Substitutions in an antibody Fv against a Chloroflexota cold-shock domain protein

The surface covered by this antibody Fv lies on a CSD (cold-shock domain) protein from Chloroflexota. It consists of strands bearing exposed aromatic and charged side chains, bordered by loops that contain lysines.

Target sequence: MPYRDTWATCEKCGKQFIFTVEEQRRLNDLGFGVETPSLCPDCLRAEELTPGPHDGVVKWYDPDKGYGFIIQRSGNEIFFHRSGIGVTGPDRLRIKDGARVSYRVAPSGKGPQAVDVVPLEEEEGGPE

Starting Fv: VH: QVQLQESGPGLVKPSETLSLTCTVSGFIIGFYALHWVRQAPGKGLEWLGVIGLFEPPSYNTPFTSRLTISVDTSKNQFSLKLSSVTAADTAVYYCAREDSPSALHWGQGTLVTVSS VL: EIVLTQSPDFQSVTPKEKVTITCRASQSVGTDLHWYQQKPDQSPKLLIKHATTLQSGIPSRFSGSGSGTDFTLTINSLEAEDAATYYCQQQVNGRVTFGQGTKLEIK

Here is the predicted structure of the unmutated complex.
């Protein structure tokens, strides 16, 4: 499907901005929706620092190191520690590279980090 | 965009302390493992040390007594101090960030010459 | 300490030829081995991570293979711009070592 540059208006600051082909492709490749954004890049980044909840994609998670990163919709990364994973038992295995997740943002001594990290519900029954 | 930029004096006298700063942008410095690597003119890459998320700095064995790596999160900077330098410490110094558990994203490098 | 030994140290190569550079680890590093290209007066640039994963923006003529102790970087059809020094790198237990480098020249 061809993407096209699209004008949008930020609902927060009123600024017009271009939703570029490059951005549409990036969002699609990560598994986000490729809908016209309601916030300009600057307002989106600021919104992503609020407590949330937010959605993102696990960039990587290393169970041995006990931490990883989530790619935010803006393209920024946010750290999470295993103690911030919000599911128990076998569902913790769903927190892996490329997984879609919901999370909240909490302050820490090092800066904001993701907590209550849970996998977003997938469609029923994995097909063969 | 992730960027790392080294800065500091390009000339240091023998026996003094070499001091460098790496200023970063595009990420929160305290959540990443951060490395220093150097390269003497015409030579290979030499790892100096790392400062990680939850552990004190770890230094390459030859530098244990002379090297200090530290982080200043309020300035988005981390630093290297190498004491008692000689001409053998003349090199390009690189800062680097881990991008995945062990692969490195490199800064631009800065030449430090140790000379009288 | 894990020692990485590259071969050859130096190679003069005609354009369009296939080039193979090897890296041998003194003990197993699994697939935790990375390849960098360094052109004169530039910082190293990551080509391949985790033995085989080609980085975005790197031409497809580059490939990596191997695991354990024996690793190979291959350039299938050398271009003039590939003249550079190549390094392998590992990081076991948080300690980094590099191979000594392989310098490729054109001609």
């Amino acid at each position: 499907m061809p993407y096209r540059d699209t004008w949008a208006t930020c609902e927060k600051c009123g600024k017009q901005f271009i939703f570029t082909v490059e951005e549409q492709r990036r969002l699609n490749d990560l598994g986000f929706g490729v809908e016209t954004p309601s916030l300009c890049p600057d307002c989106l980044r600021a919104e992503e620092l609020t407590p949330g909840p937010h959605d993102g994609v696990v960039k990587w998670y290393d169970p041995d190191k006990g931490y990883g990163f989530i790619i935010q919709r803006s393209g920024n990364e946010i750290f999470f520690h295993r103690s911030g994973i919000g599911v128990t038992g076998p569902d913790r295995l769903r927190i892996k590279d490329g997984a879609r997740v919901s999370y909240r943002v909490a302050p820490s001594g090092k800066g904001p980090q993701a907590v209550d990290v849970v996998p977003l519900e997938e469609e029923e029954g994995g097909p063969e | 965009q992730v960027q790392l930029q080294e800065s500091g004096p390009g000339l240091v006298k023998p026996s003094e302390t070499l001091s460098l700063t790496c200023t970063v942008s595009g990420f929160i410095i305290g959540f990443y493992a951060l490395h220093w690597v150097r390269q003497a003119p015409g030579k290979g890459l030499e790892w100096l040390g790392v400062i990680g998320l939850f552990e004190p700095p770890s230094y390459n064995t030859p530098f244990t007594s002379r090297l200090t790596i530290s982080v200043d999160t309020s300035k988005n900077q981390f630093s290297l101090k190498l004491s008692s330098v000689t001409a053998a410490d003349t090199a390009v110094y690189y800062c680097a960030r881990e991008d995945s558990p062990s692969a490195l994203h490199w800064g631009q490098g800065t030449l430090v010459t140790v000379s009288s | 300490e894990i020692v990485l030994t590259q071969s050859p140290d130096f190679q003069s190569v005609t354009p369009k030829e296939k080039v193979t550079i090897t890296c041998r680890a003194s003990q197993s590093v699994g697939t935790d081995l990375h390849w960098y290209q360094q052109k004169p007066d530039q910082s190293p640039k990551l080509l391949i991570k985790h033995a085989t994963t080609l980085q975005s923006g790197i031409p497809s003529r580059f490939s990596g293979s191997g695991s354990g102790t024996d690793f190979t970087l291959t350039i299938n059809s050398l271009e003039a711009e590939d003249a550079a020094t190549y390094y392998c790198q590992q990081q076991v237990n948080g300690r980094v070592t590099f191979g000594q480098g392989t310098k490729l020249e054109i001609k």

All structures and outcomes below were computed rather than measured, so experiments might show different effects on binding. Antibody residues carry H: or L: for the heavy or light chain and are numbered sequentially along each chain, while residues without a prefix belong to the target. Each step made one substitution in the parent, the best design up to that point.

The first step, H:F31->V in CDR-H1, scored far below the starting design. The phenylalanine had rested against F69, F79 and the stretch from K110 to Q113. With valine, the Fv could not be placed reliably on the target, so there were no new contacts to compare. A short, branched side chain probably could not span this patch.

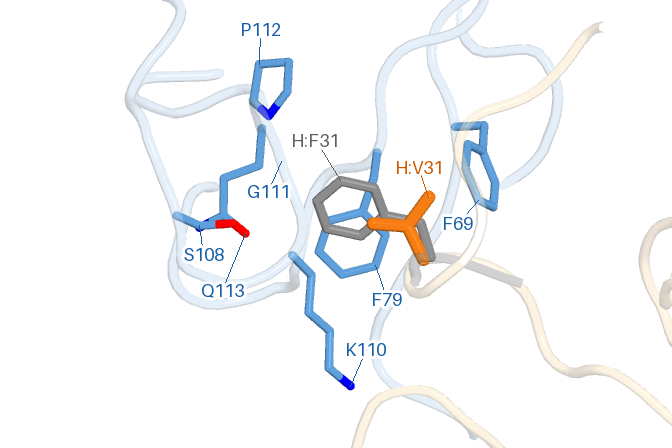
H:F31->V, with the old side chain in gray, the new one in orange and target residues, including F69, F79 and K110, in blue. Throughout, dashed lines are the polar contacts of just the one model drawn; the text counts only contacts that most of the models share.

In CDR-H3, H:S100->Y was strongly disfavored by the calculation. Serine had only grazed W60, and the tyrosine variant had no dependable binding geometry. An aromatic ring can stack on a tryptophan, but there may have been too little room for one here.

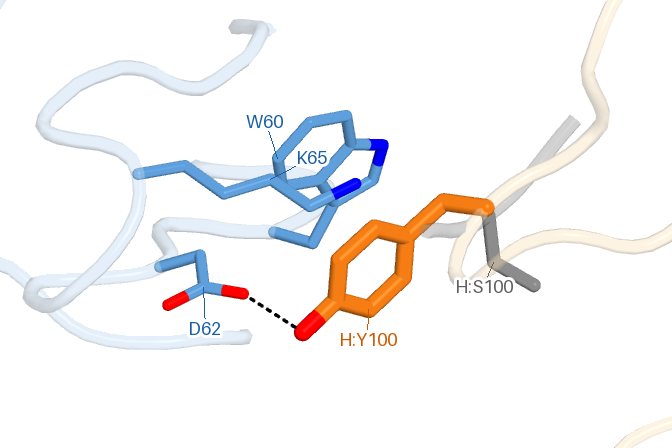
H:S100->Y beside target W60, D62 and K65.

Predicted affinity increased with H:G52->E in CDR-H2, and this variant became the parent. Glycine had made no lasting contact, whereas glutamate formed a salt bridge with K65. The new charge pair apparently outweighed two losses, the contact of H:F31 with Q113 and a backbone hydrogen bond from H:L53 to K110.

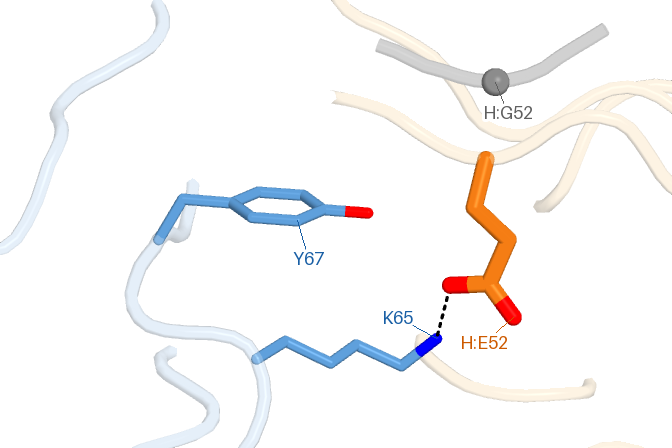
H:G52->E with target K65 and Y67.

L:Q91->G in CDR-L3 scored above the parent and was carried forward. Neither residue engaged the target consistently. Elsewhere, H:I28 settled against P112 and H:L53 against K110, while H:G30 lost its backbone hydrogen bond to K110. Removing the side chain may have let the heavy-chain loops shift, but the contacts offer no direct explanation.

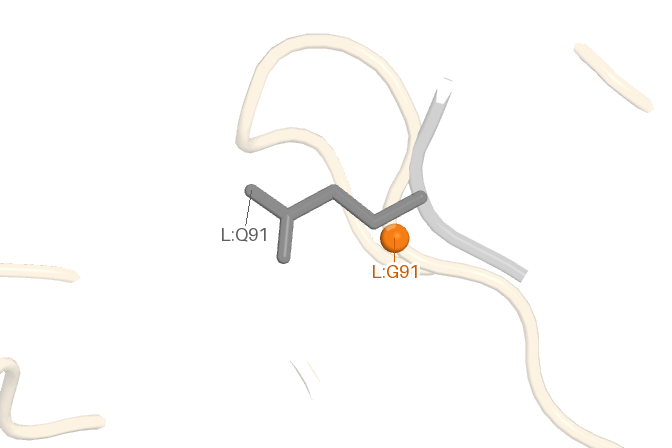
L:Q91->G, with no target residue near enough to be shown.

H:R97->K in CDR-H3 was predicted to destabilize the complex and was dropped. In this parent, arginine lay near the like-charged K59 but also formed a salt bridge with E77. Lysine stayed near K59 without the bridge, and the contact of H:I28 with P112 disappeared. The shorter side chain seemingly kept the repulsion and lost the compensation.

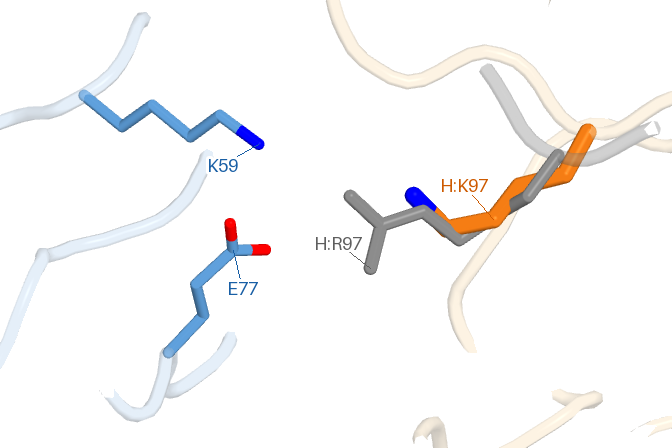
H:R97->K near target K59 and E77.

With H:Y32->K in CDR-H1, predicted affinity decreased sharply. Tyrosine had lain against F69 and hydrogen-bonded to E77. Lysine still touched F69 and made a salt bridge with E77, but it brought another positive charge close to K59. That repulsion and the missing ring probably cost more than the bridge returned.

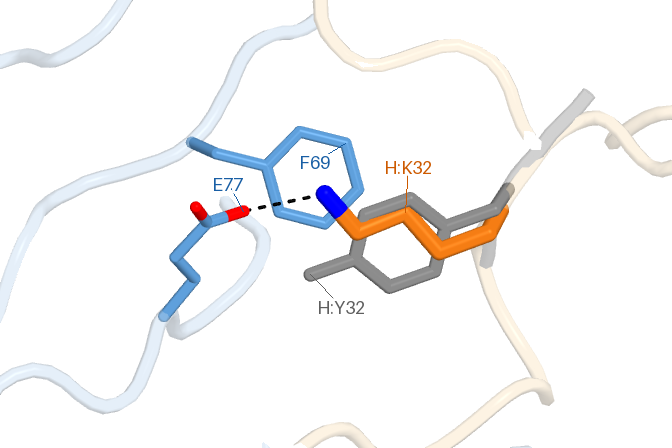
H:Y32->K with target F69 and E77.

The calculation favored H:L53->P in CDR-H2, which joined the parent. Leucine had touched Y67, F79 and K110, and proline kept only Y67. However, H:G30 regained its backbone hydrogen bond to K110, and H:E52 gained a hydrogen bond to Y67. H:F54 exchanged Y67 and target H81 for K110, while H:D99 lost its salt bridge with K59. Proline restricts the backbone and may have held the loop in a shape that served its neighbors better.

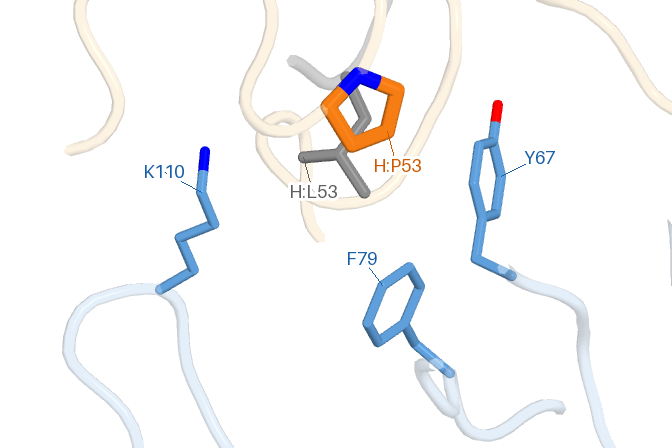
H:L53->P among target Y67, F79 and K110.

H:S100->D in CDR-H3 scored below this new parent. Serine now rested against W60, and aspartate did the same, so the contacts leave the difference unexplained. One possibility is the cost of partly burying a charge that has no partner.

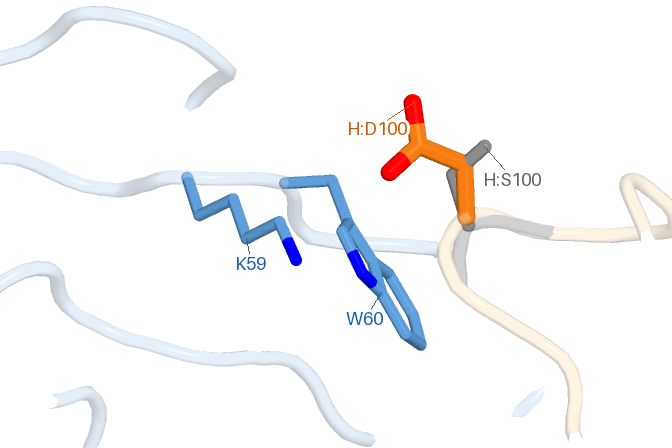
H:S100->D beside target K59 and W60.

H:F31->Q left predicted affinity about unchanged, and the parent was retained. Glutamine kept the contacts with F79 and K110 and traded the rest of the ring's packing for hydrogen bonds to the backbone of K110 and P112. H:F54 reached target H81, and H:G30 lost its bond to K110. Polar bonds seem to have compensated for lost packing, an option that valine's side chain lacked.

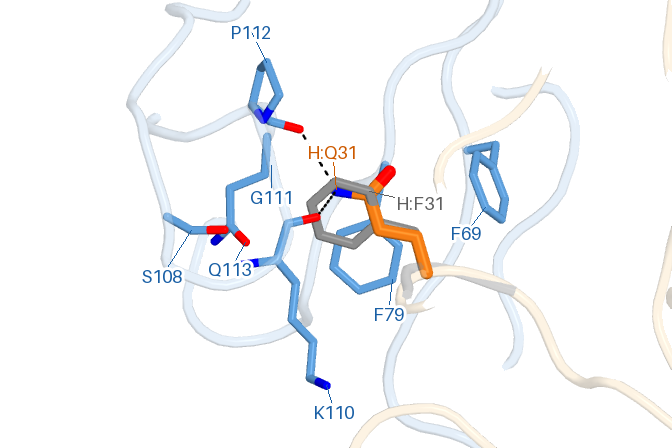
H:F31->Q with target residues including F69, F79, K110 and P112.

H:P101->L in CDR-H3 was predicted to destabilize the complex greatly. Both residues lay against W60, D62 and K65. Although H:F54 gained a contact with target H81, hydrogen bonds were lost from H:E52 to Y67 and from the H:D99 backbone to W60. This suggests that proline's compact, rigid shape mattered beyond what it touched.

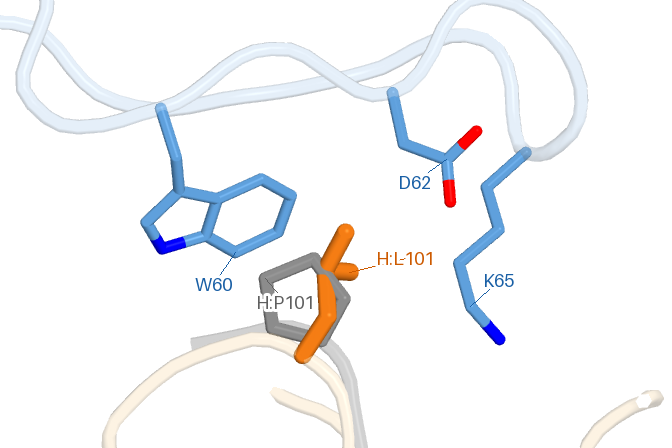
H:P101->L near target W60, D62 and K65.

Predicted affinity decreased with H:E52->Q. Glutamate had bridged to K65 and hydrogen-bonded to Y67, but glutamine only brushed them, and H:P101 lost its packing against D62 and K65. Because the two side chains are nearly the same size, the comparison points to the negative charge as the useful feature.

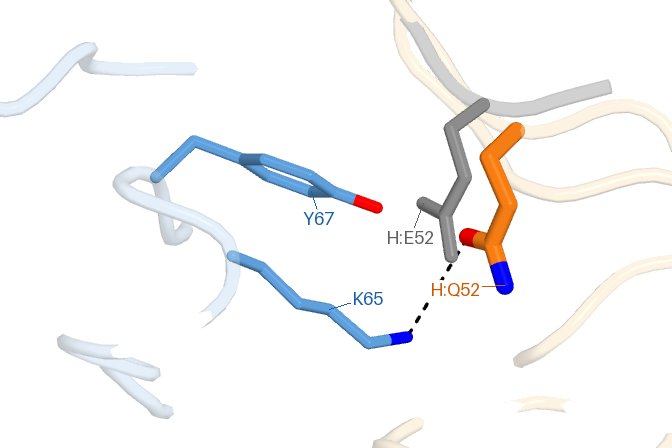
H:E52->Q with target K65 and Y67.

H:F31->W was disfavored by the calculation. Tryptophan kept F69, F79 and K110 but exchanged G111 and P112 for Q113. H:G30 and H:E52 lost their hydrogen bonds, and H:F54 shifted from K110 to target H81. The larger ring probably fitted only by displacing its neighbors.

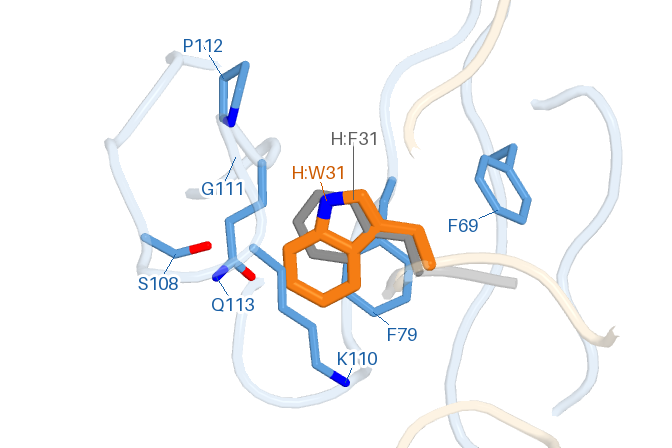
H:F31->W with target residues including F69, F79, K110 and Q113.

Also in CDR-H1, H:A33->M scored far below the parent. Alanine had been in marginal contact with Y67, and methionine added only a glancing contact with K65. H:G30 and H:E52 again lost their hydrogen bonds, and H:F31 came away from P112. The added bulk likely disturbed the seating of the loops.

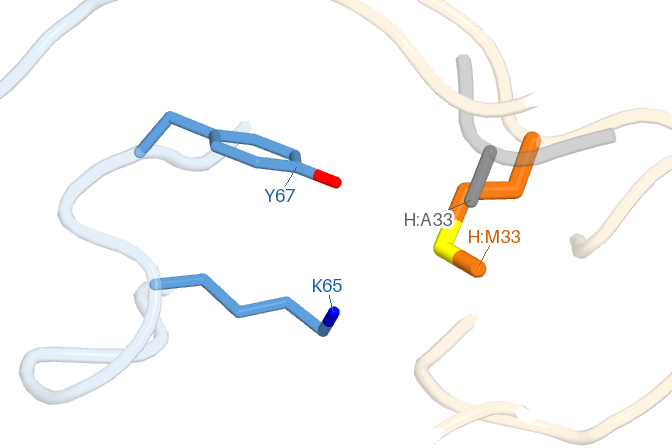
H:A33->M near target K65 and Y67.

H:E52->G, a return to the starting residue, was predicted to destabilize the complex. Glycine gave up both K65 and Y67, and a second salt bridge to K65, from H:E98, also vanished. New contacts of H:P53 with K110, H:F54 with Y67 and H:D99 with K59 evidently did not make up the difference. Glutamate was thus preferred to glycine in two different parents.

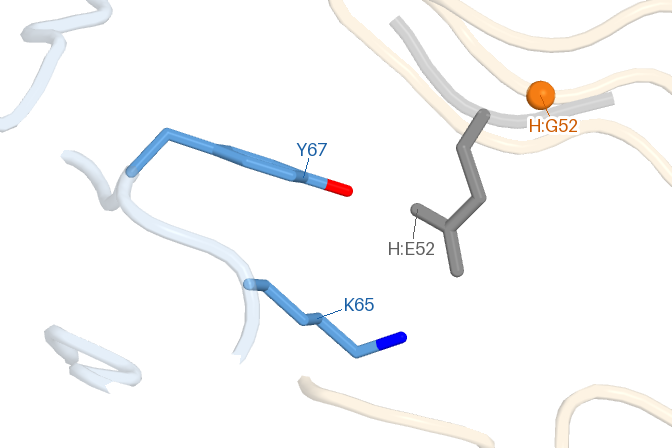
H:E52->G with target K65 and Y67.

H:I28->F in CDR-H1 decreased predicted affinity. Isoleucine had skimmed K110, G111 and P112, whereas phenylalanine pressed against P112, and H:D99 recovered its bridge with K59. The price was probably too high, since the H:G30 and H:E52 hydrogen bonds and the bridge from H:E98 to K65 were all lost.

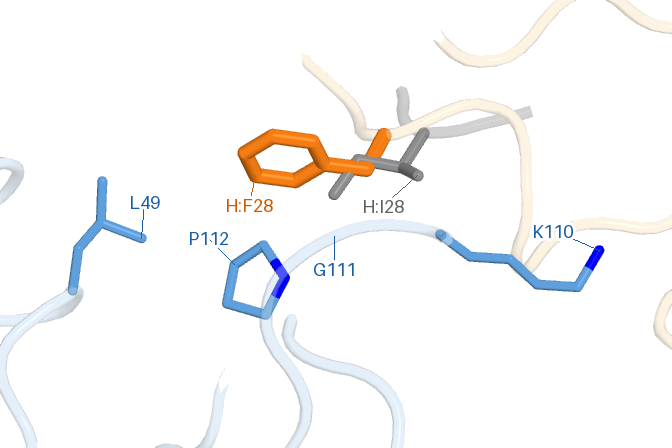
H:I28->F beside target L49, K110, G111 and P112.

The calculation disfavored H:A33->P. Like alanine, proline hardly reached Y67, but H:E52 lost its bond to that residue, and H:P101 drew away from D62 and K65. A backbone constraint here may have imposed a shape that suited the surrounding loops poorly.

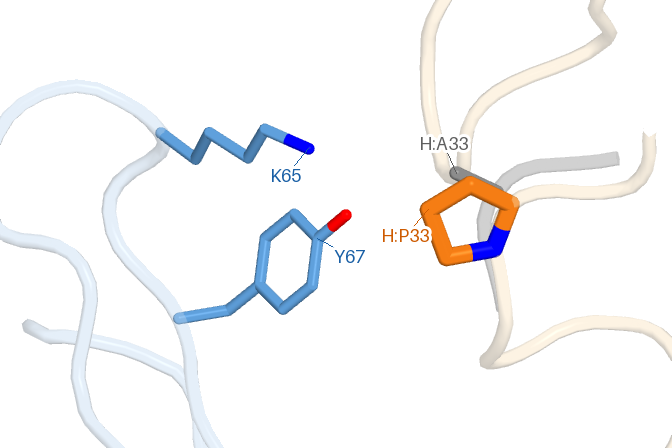
H:A33->P near target K65 and Y67.

H:D99->T in CDR-H3 scored about level with the parent and was not adopted. Aspartate had made backbone hydrogen bonds to K59 and W60. Threonine kept the one to K59, while H:F54 gained a contact with target H81. In this parent the position appeared to act through its backbone, which would explain why the charge was dispensable.

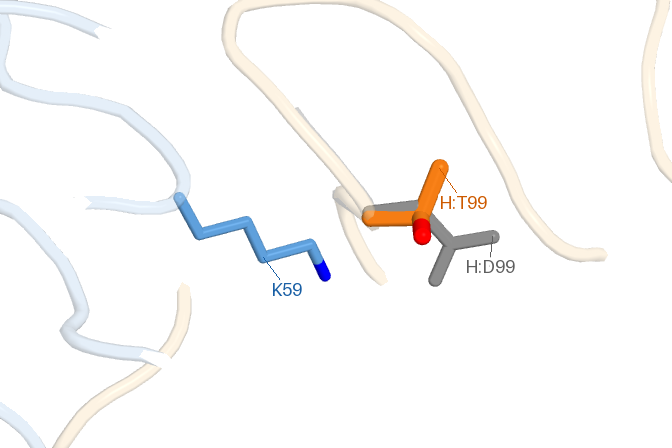
H:D99->T beside target K59.

The best design overall combined H:G52->E/H:L53->P/L:Q91->G. It scored far above the starting Fv, and its interface was predicted with confidence.

Final Fv: VH: QVQLQESGPGLVKPSETLSLTCTVSGFIIGFYALHWVRQAPGKGLEWLGVIEPFEPPSYNTPFTSRLTISVDTSKNQFSLKLSSVTAADTAVYYCAREDSPSALHWGQGTLVTVSS VL: EIVLTQSPDFQSVTPKEKVTITCRASQSVGTDLHWYQQKPDQSPKLLIKHATTLQSGIPSRFSGSGSGTDFTLTINSLEAEDAATYYCQQGVNGRVTFGQGTKLEIK

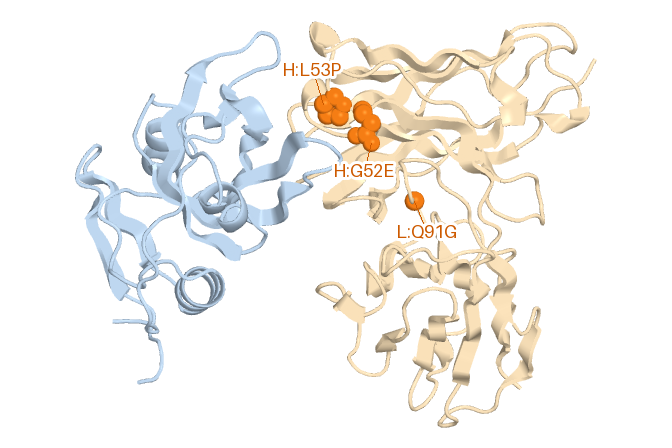
The final complex, with the target in pale blue, the Fv in pale orange and the side chains that differ from the start as orange spheres.

The predictions favor a binder that covers this target's aromatic face with its heavy-chain loops. In CDR-H1, H:F31 spans F69, F79 and the K110 loop, and only glutamine, with its compensating hydrogen bonds, matched it among the residues tried. H:Y32 supplies a ring for F69 and a hydroxyl for E77. In CDR-H2, the negative charge of H:E52 pairs with K65, H:P53 meets Y67, and H:F54 covers F79 and K110. In CDR-H3, H:E98 adds a second acid for K65, while the small, neutral H:S100 and the rigid H:P101 lie against W60. Arginine is preferred to lysine at H:97, and glycine to glutamine at L:91, the latter apparently for indirect reasons.

The predictions disfavor extra bulk at H:28, H:31, H:33, H:100 and H:101, as well as valine at H:31, proline at H:33, aspartate at H:100, loss of the acid at H:52 and a positive charge at H:32, near K59. On this surface, a new contact is best weighed against what it disturbs nearby, especially the bonds to K65, Y67 and K110.